# Reading a nanobody interface through its substitutions

A tyrosine on an N-terminal loop stands out in this site on the bacterial UPF0102 protein EDM56_03900. Nearby lie a helix with both nonpolar and acidic side chains and a loop with two consecutive prolines. All structures and binding outcomes here were computed predictions, not laboratory measurements.

Target sequence: MKGYSRSQLGQAGEDMAEAYLQEQGYEILARNFRTRHGEIDRIVRQGSTLVFVEVKTRRSLTHGTPTEAITVQKRQKLRQTALAYLQEHGGNGEILRFDVISILLQNAEPPKIEHLQNAF

Starting nanobody: EVQLVESGGGLVQPGGSLTLSCAASGSISRYKILAWYRQAPGKKRELVAGIYVGGYEDYADSVKGRFTISRDNAKNSVYLQMNSLRAEDTAVYYCAVSKGFTGRNLHWGQGTLVTVSS

Folding the sequences together gives this model.
Amino acid sequence: MKGYSRSQLGQAGEDMAEAYLQEQGYEILARNFRTRHGEIDRIVRQGSTLVFVEVKTRRSLTHGTPTEAITVQKRQKLRQTALAYLQEHGGNGEILRFDVISILLQNAEPPKIEHLQNAF
Amino acid sequence: EVQLVESGGGLVQPGGSLTLSCAASGSISRYKILAWYRQAPGKKRELVAGIYVGGYEDYADSVKGRFTISRDNAKNSVYLQMNSLRAEDTAVYYCAVSKGFTGRNLHWGQGTLVTVSS
């Protein structure tokens, strides 16, 4: 019996995060922007703010699994990837922000979505 | 205010199939949660199947592989295909929707009775 794979759960979480961001008025500029340094799940804009978004998706377990913190190494890779985006697409005095959207997938309950602004 | 009208319930033999329909009075594309719940006599209402934002689908363990939730945005409708029905599937089935990302603000239909008689 197939359940959702880790990759399929990640994709579902990214889709949920995107829908949430659009509802909050963000414009989606890029999805899964990749370079040799890393990947940014979503790049969005709201007004003069350019936001680089990491989506963390987890499934609820009996004891619950806390959302894992982003390691120093991953933060560095995300920042390098964000700079590559700016070089490729041009940044013009925008305020830069790095956010986390945490998605908790629950059995027999709707997902919980938490948006942590300036999370890193 | 959205109005939800369920249909398709009835009496069915074990092993049989039914399709439940839920027609909404307005566009369902703006709802973050589209779901079917059921309540058997003497039991609490429980989730059967849901479609959440981003198209993620969830099913109660007892119905996985037998039931399929779907939506038709053009018809503003939500469906539940129920196959391989069992006596324990007997319940009133409710369509529910929410504009929020959580299940705290569900709007409910009137319910449709499904009876699986042995």
């Amino acid at each position: 019996m197939k359940g959702y794979s880790r990759s399929q759960l990640g994709q579902a979480g990214e889709d949920m995060a995107e829908a949430y961001l659009q509802e909050q008025g963000y414009e989606i500029l890029a999805r899964n922007f990749r370079t040799r340094h890393g990947e940014i799940d979503r790049i969005v804009r709201q007004g003069s703010t350019l936001v680089f978004v990491e989506v963390k998706t987890r499934r609820s377990l009996t004891h619950g699994t806390p959302t894992e913190a982003i390691t120093v190494q991953k933060r560095q890779k995300l920042r390098q990837t964000a700079l590559a985006y700016l070089q490729e697409h041009g940044g013009n005095g925008e305020i830069l922000r790095f956010d986390v959207i945490s998605i908790l997938l629950q059995n027999a309950e709707p997902p919980k979505i938490e948006h942590l602004q300036n999370a890193f | 205010e959205v109005q939800l009208v369920e249909s398709g319930g009835g009496l069915v033999q074990p092993g049989g199939s039914l399709t439940l329909s839920c027609a909404a009075s307005g566009s369902i594309s703006r709802y973050k949660i589209l779901a079917w719940y059921r309540q058997a006599p003497g039991k609490k209402r429980e989730l059967v199947a849901g479609i959440y934002v981003g198209g993620y689908e969830d099913y109660a363990d007892s119905v996985k592989g037998r039931f399929t939730i779907s939506r038709d945005n053009a018809k503003n409708s939500v469906y539940l295909q129920m196959n391989s029905l069992r006596a324990e599937d007997t319940a009133v089935y409710y369509c529910a929707v929410s504009k929020g990302f959580t299940g705290r603000n569900l709007h409910w239909g009137q319910g449709t009775l499904v009876t699986v008689s042995s």

Positions are numbered sequentially along each chain, not by an antibody scheme. Each variant was made from the working design, the best nanobody up to that point.

## 1. Position 34

The first substitution was L to V at position 34, in CDR1. The starting design had no reliable placement on the target, so L34 had no assignable contacts. The change was predicted to be harmful and was dropped. The variant could not be placed either, leaving the result unexplained.

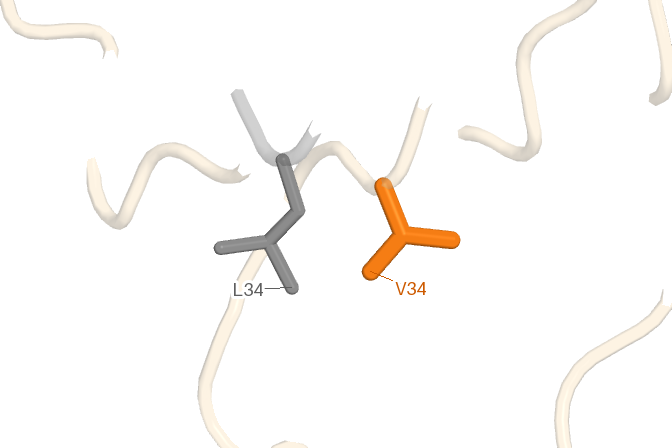
L to V at position 34, with the old side chain gray and the new one orange; target residues, blue in other close-ups, are too distant to be drawn. Here and below, any dashes link polar atoms that lie close in one sampled model; the text follows the consensus of the predictions, so the two can differ.

## 2. Position 101

In CDR3, F to V at position 101 replaced another residue with unknown partners. This was predicted to be helpful, and the variant became the working design. V101 nestled against target A19, Y20 and I113, while its backbone hydrogen-bonded to target E23. A compact hydrophobic group probably fitted where an aromatic ring could not.

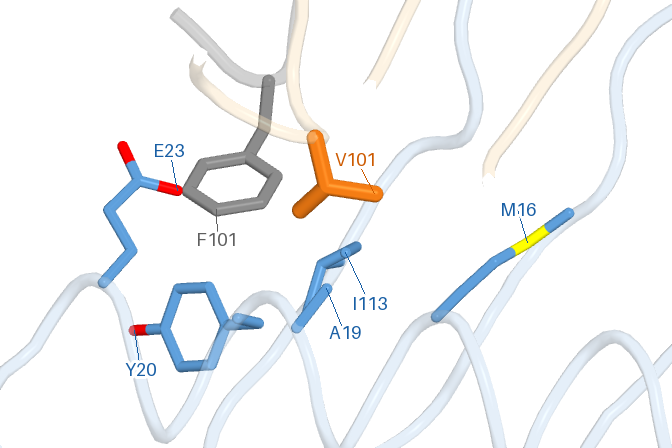
F to V at position 101, with target M16, A19, Y20, E23 and I113.

## 3. Positions 53 and 57

This CDR2 variant combined V to K at position 53 with E to M at position 57. V53 had touched target D15 and M16, and E57 had made a backbone hydrogen bond to target Y4. The pair was predicted to be very harmful. No dependable binding mode remained, perhaps because a long, charged lysine suited valine's niche poorly, though neither change was tested alone.

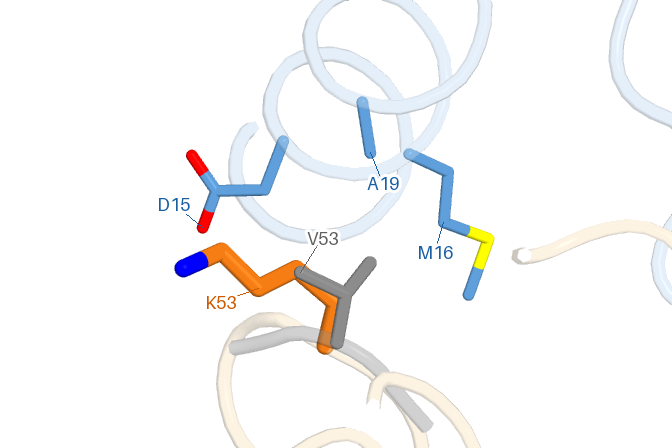
V to K at position 53, with target D15, M16 and A19.

## 4. Positions 56 and 101

Next came Y to T at position 56 and V to Y at position 101. Y56 had rested on target M1, Y4 and A12, and V101 on target A19, Y20 and I113. The predicted effect was strongly harmful, and the complex became uncertain. Shrinking one residue may have left a gap, while enlarging the other may have caused crowding.

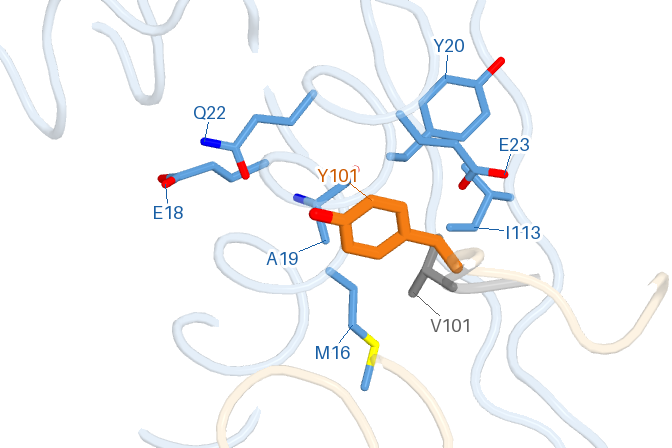
V to Y at position 101, overlaid on the earlier pose, with target residues including A19, Y20 and I113.

## 5. Position 100

G to H at position 100 added a side chain where CDR3 had only grazed target E23. Predicted to be helpful, it joined V101 in the working design. H100 hydrogen-bonded to that glutamate, a plausible source of the gain. Elsewhere, binder I33 met target P110, V101 left target Y20, and binder K64 moved away from the like charge of target R59.

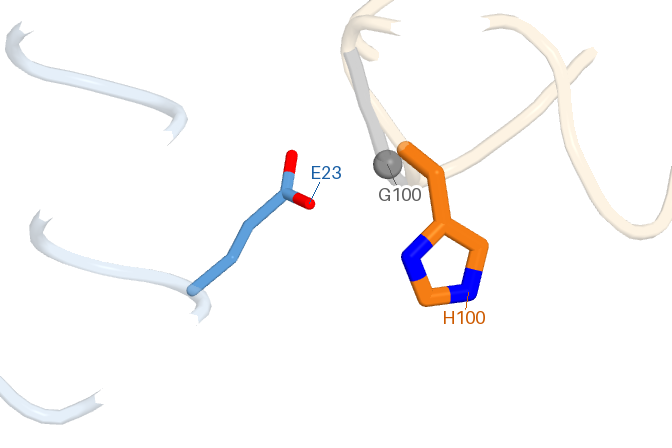
G to H at position 100, with target E23.

## 6. Positions 54 and 103

G to H at position 54 accompanied G to V at position 103. These glycines, in CDR2 and CDR3, had brushed target D15 and P110, respectively. Replacing both was predicted to be severely harmful. The nanobody lost its defined placement, suggesting that at least one position needed glycine's small size or backbone freedom.

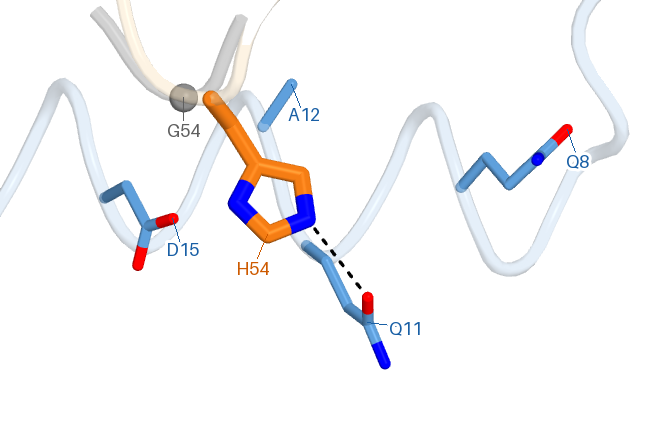
G to H at position 54, with target Q8, Q11, A12 and D15.

## 7. Positions 52 and 56

Two CDR2 rings were replaced: Y to R at position 52 and Y to S at position 56. Y52 had lain against target P110 and P111, and Y56 by now against target Y4, L9, M16 and L105. The combination was predicted to be very harmful and gave no trustworthy complex. Neither polar replacement was likely to reproduce a ring's broad packing surface.

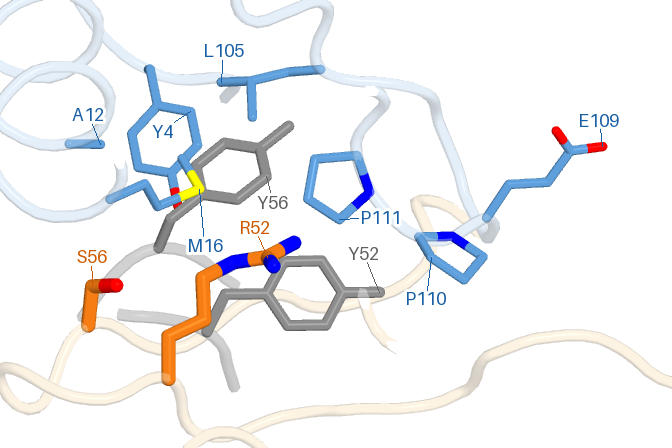
Y to R at position 52 and Y to S at position 56, with target residues including Y4, M16, P110 and P111.

## 8. Positions 33 and 57

I to V at position 33 was paired with E to I at position 57. I33, in CDR1, had touched target P110. E57 had formed a salt bridge with target K2, besides its backbone bond to target Y4. Together the substitutions were predicted to be helpful, and both entered the working design.

V33 had no lasting contact, I57 kept only the backbone bond, and framework D61 gained a hydrogen bond to target N107. The salt bridge was apparently dispensable, but the contacts did not clearly explain the gain.

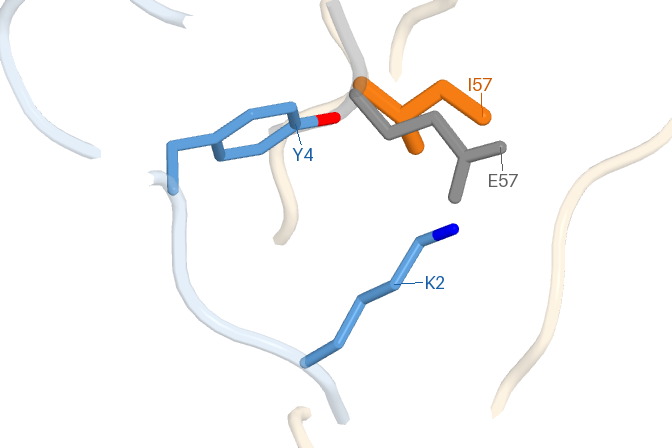
E to I at position 57, with target K2 and Y4.

## 9. Positions 53 and 57

V to I at position 53 and I to W at position 57 enlarged two CDR2 residues. V53 had contacted target D15, M16 and A19, while the I57 backbone had bonded to target Y4. The result was predicted to be harmful. W57 preserved that bond and binder D58 reached target N107, but I53 retained only target M16. Even one extra carbon may have disturbed the fit against the helix.

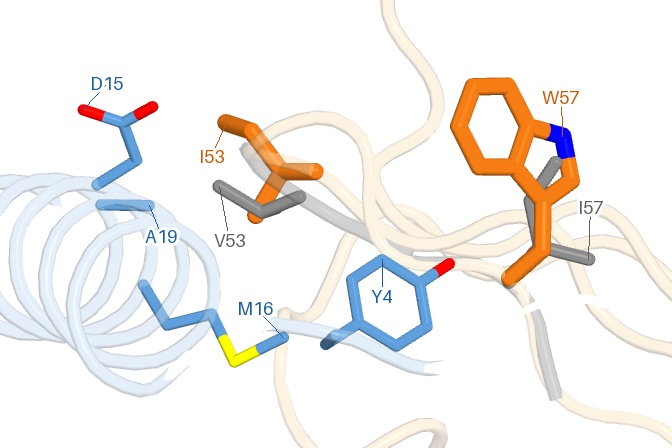
V to I at position 53 and I to W at position 57, with target Y4, D15, M16 and A19.

## 10. Positions 52 and 58

This variant carried Y to F at position 52 and D to L at position 58. Y52 had covered target P110 and P111, and D58 had hydrogen-bonded to the backbone of target A108. Prediction marked the pair as harmful. F52 still covered both prolines, whereas L58 merely leaned on target A108 and E109, and binder Y59 lost its backbone bond to target N107. The new packing seemingly did not repay the lost hydrogen bonds.

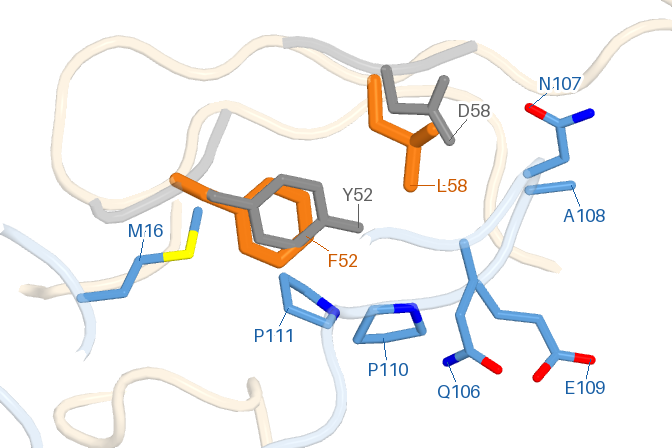
D to L at position 58 and Y to F at position 52, with target M16 and Q106 through P111.

## 11. Positions 99 and 101

CDR3 received K to I at position 99 and V to M at position 101. K99 had skimmed target E23, and V101 had sat among target M16, A19 and I113. These changes were predicted to be highly harmful. I99 found no stable partner, and M101 added target P111 but lost the backbone bond to target E23, which formed a salt bridge with binder R104. The longer methionine may have displaced the loop, although I99 could also have contributed.

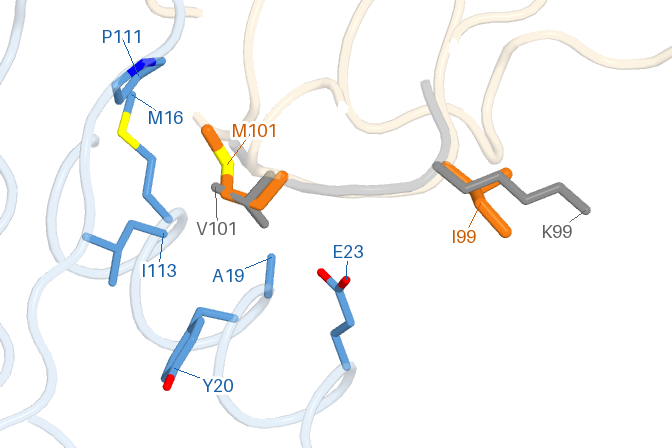
V to M at position 101 and K to I at position 99, with target residues including M16, E23, P111 and I113.

## 12. Position 102

T to R at position 102 altered a CDR3 residue resting on target I113. The arginine was predicted to be harmful. It kept that contact and reached target Y20, but binder V53 lost target A19 and binder Y59 lost its bond to target N107. A local gain in CDR3 apparently came at the expense of CDR2.

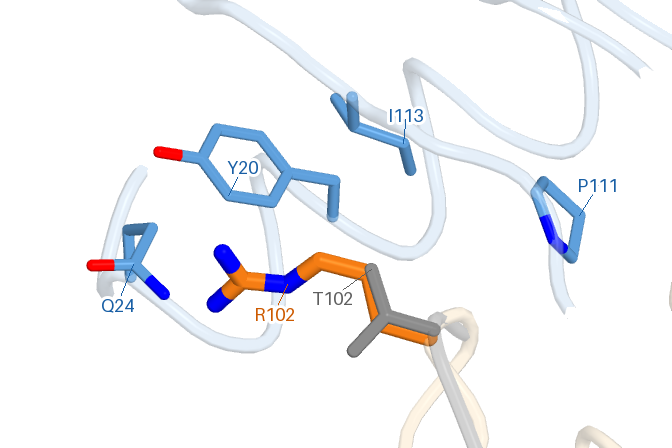
T to R at position 102, with target Y20, Q24, P111 and I113.

## 13. Position 58

D to E at position 58 lengthened the acid that had bonded to the backbone of target A108. Its predicted effect was harmful. E58 held that bond, touched target N107 and formed a salt bridge with target R59, yet binder Y59 again lost its backbone bond to target N107. Close backbone alignment may have mattered more than an added charge pair.

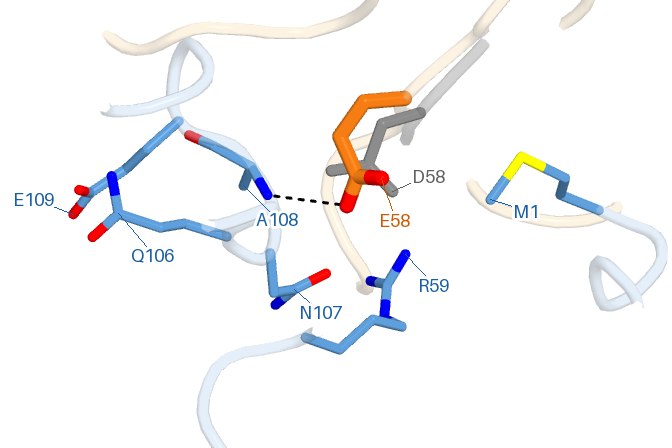
D to E at position 58, with target residues including R59, N107 and A108.

## 14. Positions 54 and 101

G to A at position 54 came with V to T at position 101. G54 had lightly touched target A12 and D15, and V101 had occupied the patch of target M16, A19 and I113. The pairing was predicted to be very harmful. A54 pressed on both of the glycine's neighbours, while T101 gained a hydrogen bond to target E23 but left target A19, as did binder K32. Crowding at 54, polarity at 101 or both could have been responsible.

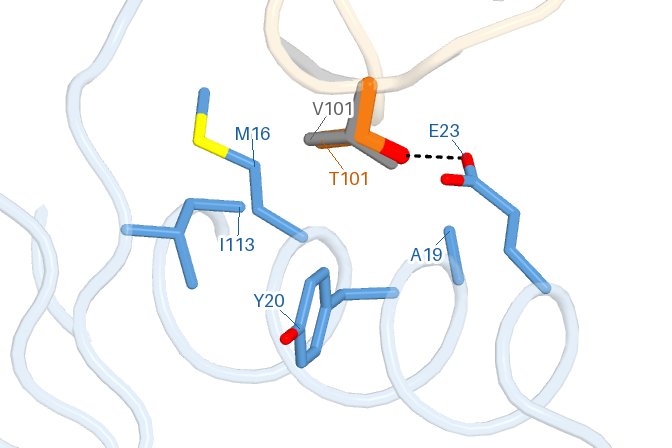
V to T at position 101, with target M16, A19, Y20, E23 and I113.

## 15. Positions 55 and 57

G to S at position 55 and I to W at position 57 both lay near target Y4, which G55 had grazed and I57 had engaged through its backbone. They were predicted to be harmless but brought no clear gain, so the working design stood. The contacts were unchanged, as might be expected for a backbone interaction. This tolerance of W57 pointed to I53 as the likelier liability in variant 9.

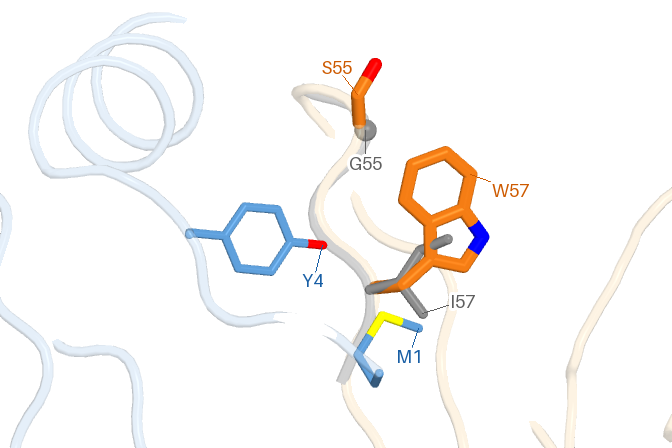
I to W at position 57 and G to S at position 55, with target M1 and Y4.

## 16. Positions 54 and 102

Here G to I at position 54 joined T to G at position 102. G54 had just reached target A12 and D15, and T102 had leaned on target I113. The predicted outcome was severely harmful. I54 met target D15, but binder V53 lost target D15 and A19, binder Y56 lost target L9, and G102 made only faint contacts. Isoleucine may have wedged CDR2 off the helix while CDR3 lost packing.

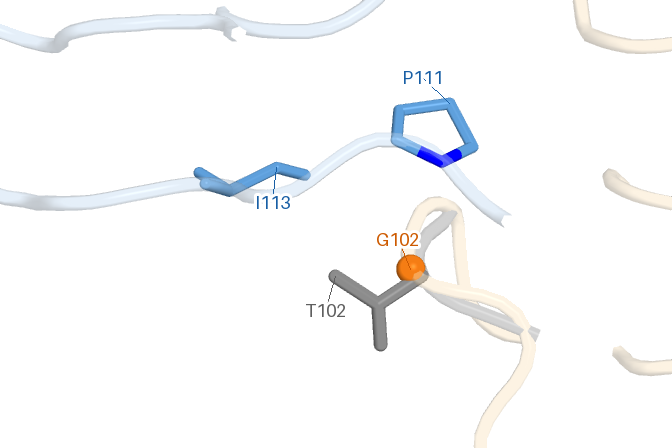
T to G at position 102, with target P111 and I113.

## 17. Positions 54 and 56

G to L at position 54 was combined with Y to F at position 56. G54 had bordered target A12 and D15, while Y56 had spanned target Y4, L9, M16 and L105. This was predicted to be very harmful, with no reliable arrangement remaining. Because phenylalanine preserved the ring, leucine's bulk seemed the likelier cause, though the missing hydroxyl could have mattered.

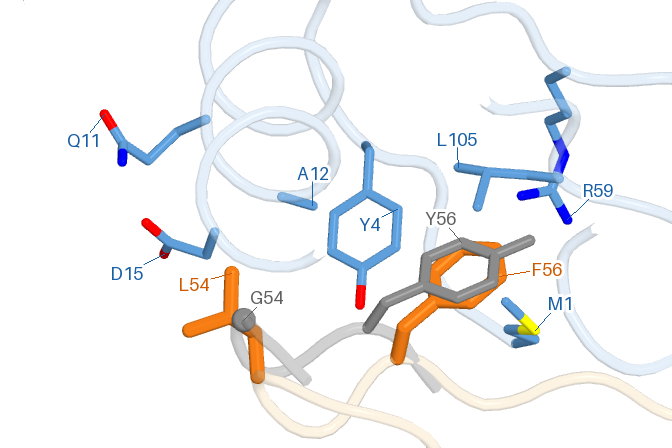
Y to F at position 56 and G to L at position 54, with target residues including Y4, A12, D15 and L105.

## 18. Position 52

Y to V at position 52 removed the ring lying on target P110 and P111. On its own, this was predicted to be strongly harmful. V52 touched target M16 and P111, while binder L47 lost target E109 and binder V53 lost target D15 and A19. Aromatic faces pack well against prolines, and this one probably also positioned its neighbours.

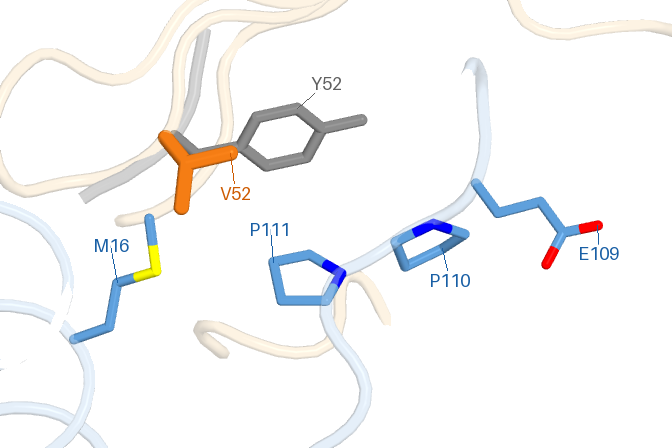
Y to V at position 52, with target M16, E109, P110 and P111.

## 19. Position 54

G to V at position 54 changed only the glycine beside target A12 and D15. It was predicted to be very harmful. V54 pressed on target D15, and despite some new contacts elsewhere, binder L47, Y52 and V53 lost target E109, P110 and A19, respectively. Too little room for a side chain would explain this and fit every other variant at position 54.

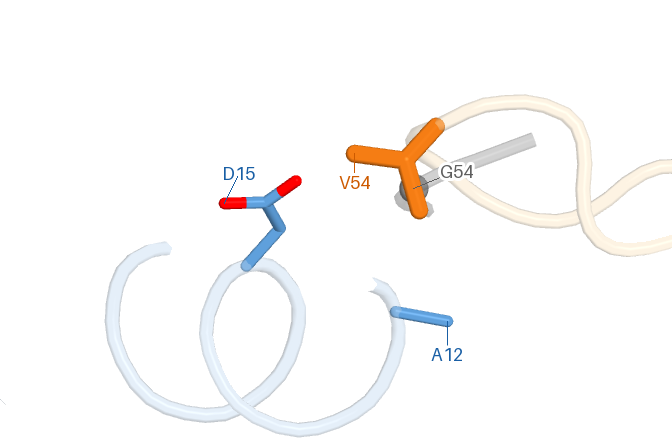
G to V at position 54, with target A12 and D15.

## The resulting design

The best design was variant 8, which carried V33, I57, H100 and V101. It was predicted to bind far better than the start, with a confidently modelled interface.

Final nanobody: EVQLVESGGGLVQPGGSLTLSCAASGSISRYKVLAWYRQAPGKKRELVAGIYVGGYIDYADSVKGRFTISRDNAKNSVYLQMNSLRAEDTAVYYCAVSKHVTGRNLHWGQGTLVTVSS

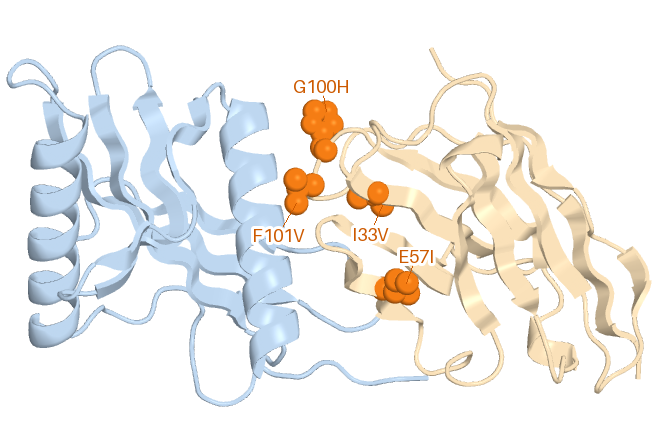
The final complex, with the target pale blue, the binder pale orange and side chains differing from the start as orange spheres.

## What this target wants from a binder

The predictions favored an interface carried largely by CDR2: an aromatic ring at 52 against target P110 and P111, a compact valine at 53 on the helix, and glycine at 54. Tyrosine at 56 spanned target Y4, L9, M16 and L105, although it was never changed alone. Position 57 bonded through its backbone and tolerated bulk. A short aspartate at 58 suited the target loop around N107 and A108, supported by binder Y59 and framework L47 and D61.

In CDR3, the predictions favored a small hydrophobic residue at 101 against target M16, A19 and I113, with its backbone bonded to target E23, and threonine over arginine at 102. Histidine was preferred to glycine at 100, though its hydrogen bond was not among the final design's main contacts.

They argued against any side chain tried at 54, loss of the ring at 52 and bulk at 101. New salt bridges or extra packing were predicted to be poor trades when existing backbone hydrogen bonds gave way.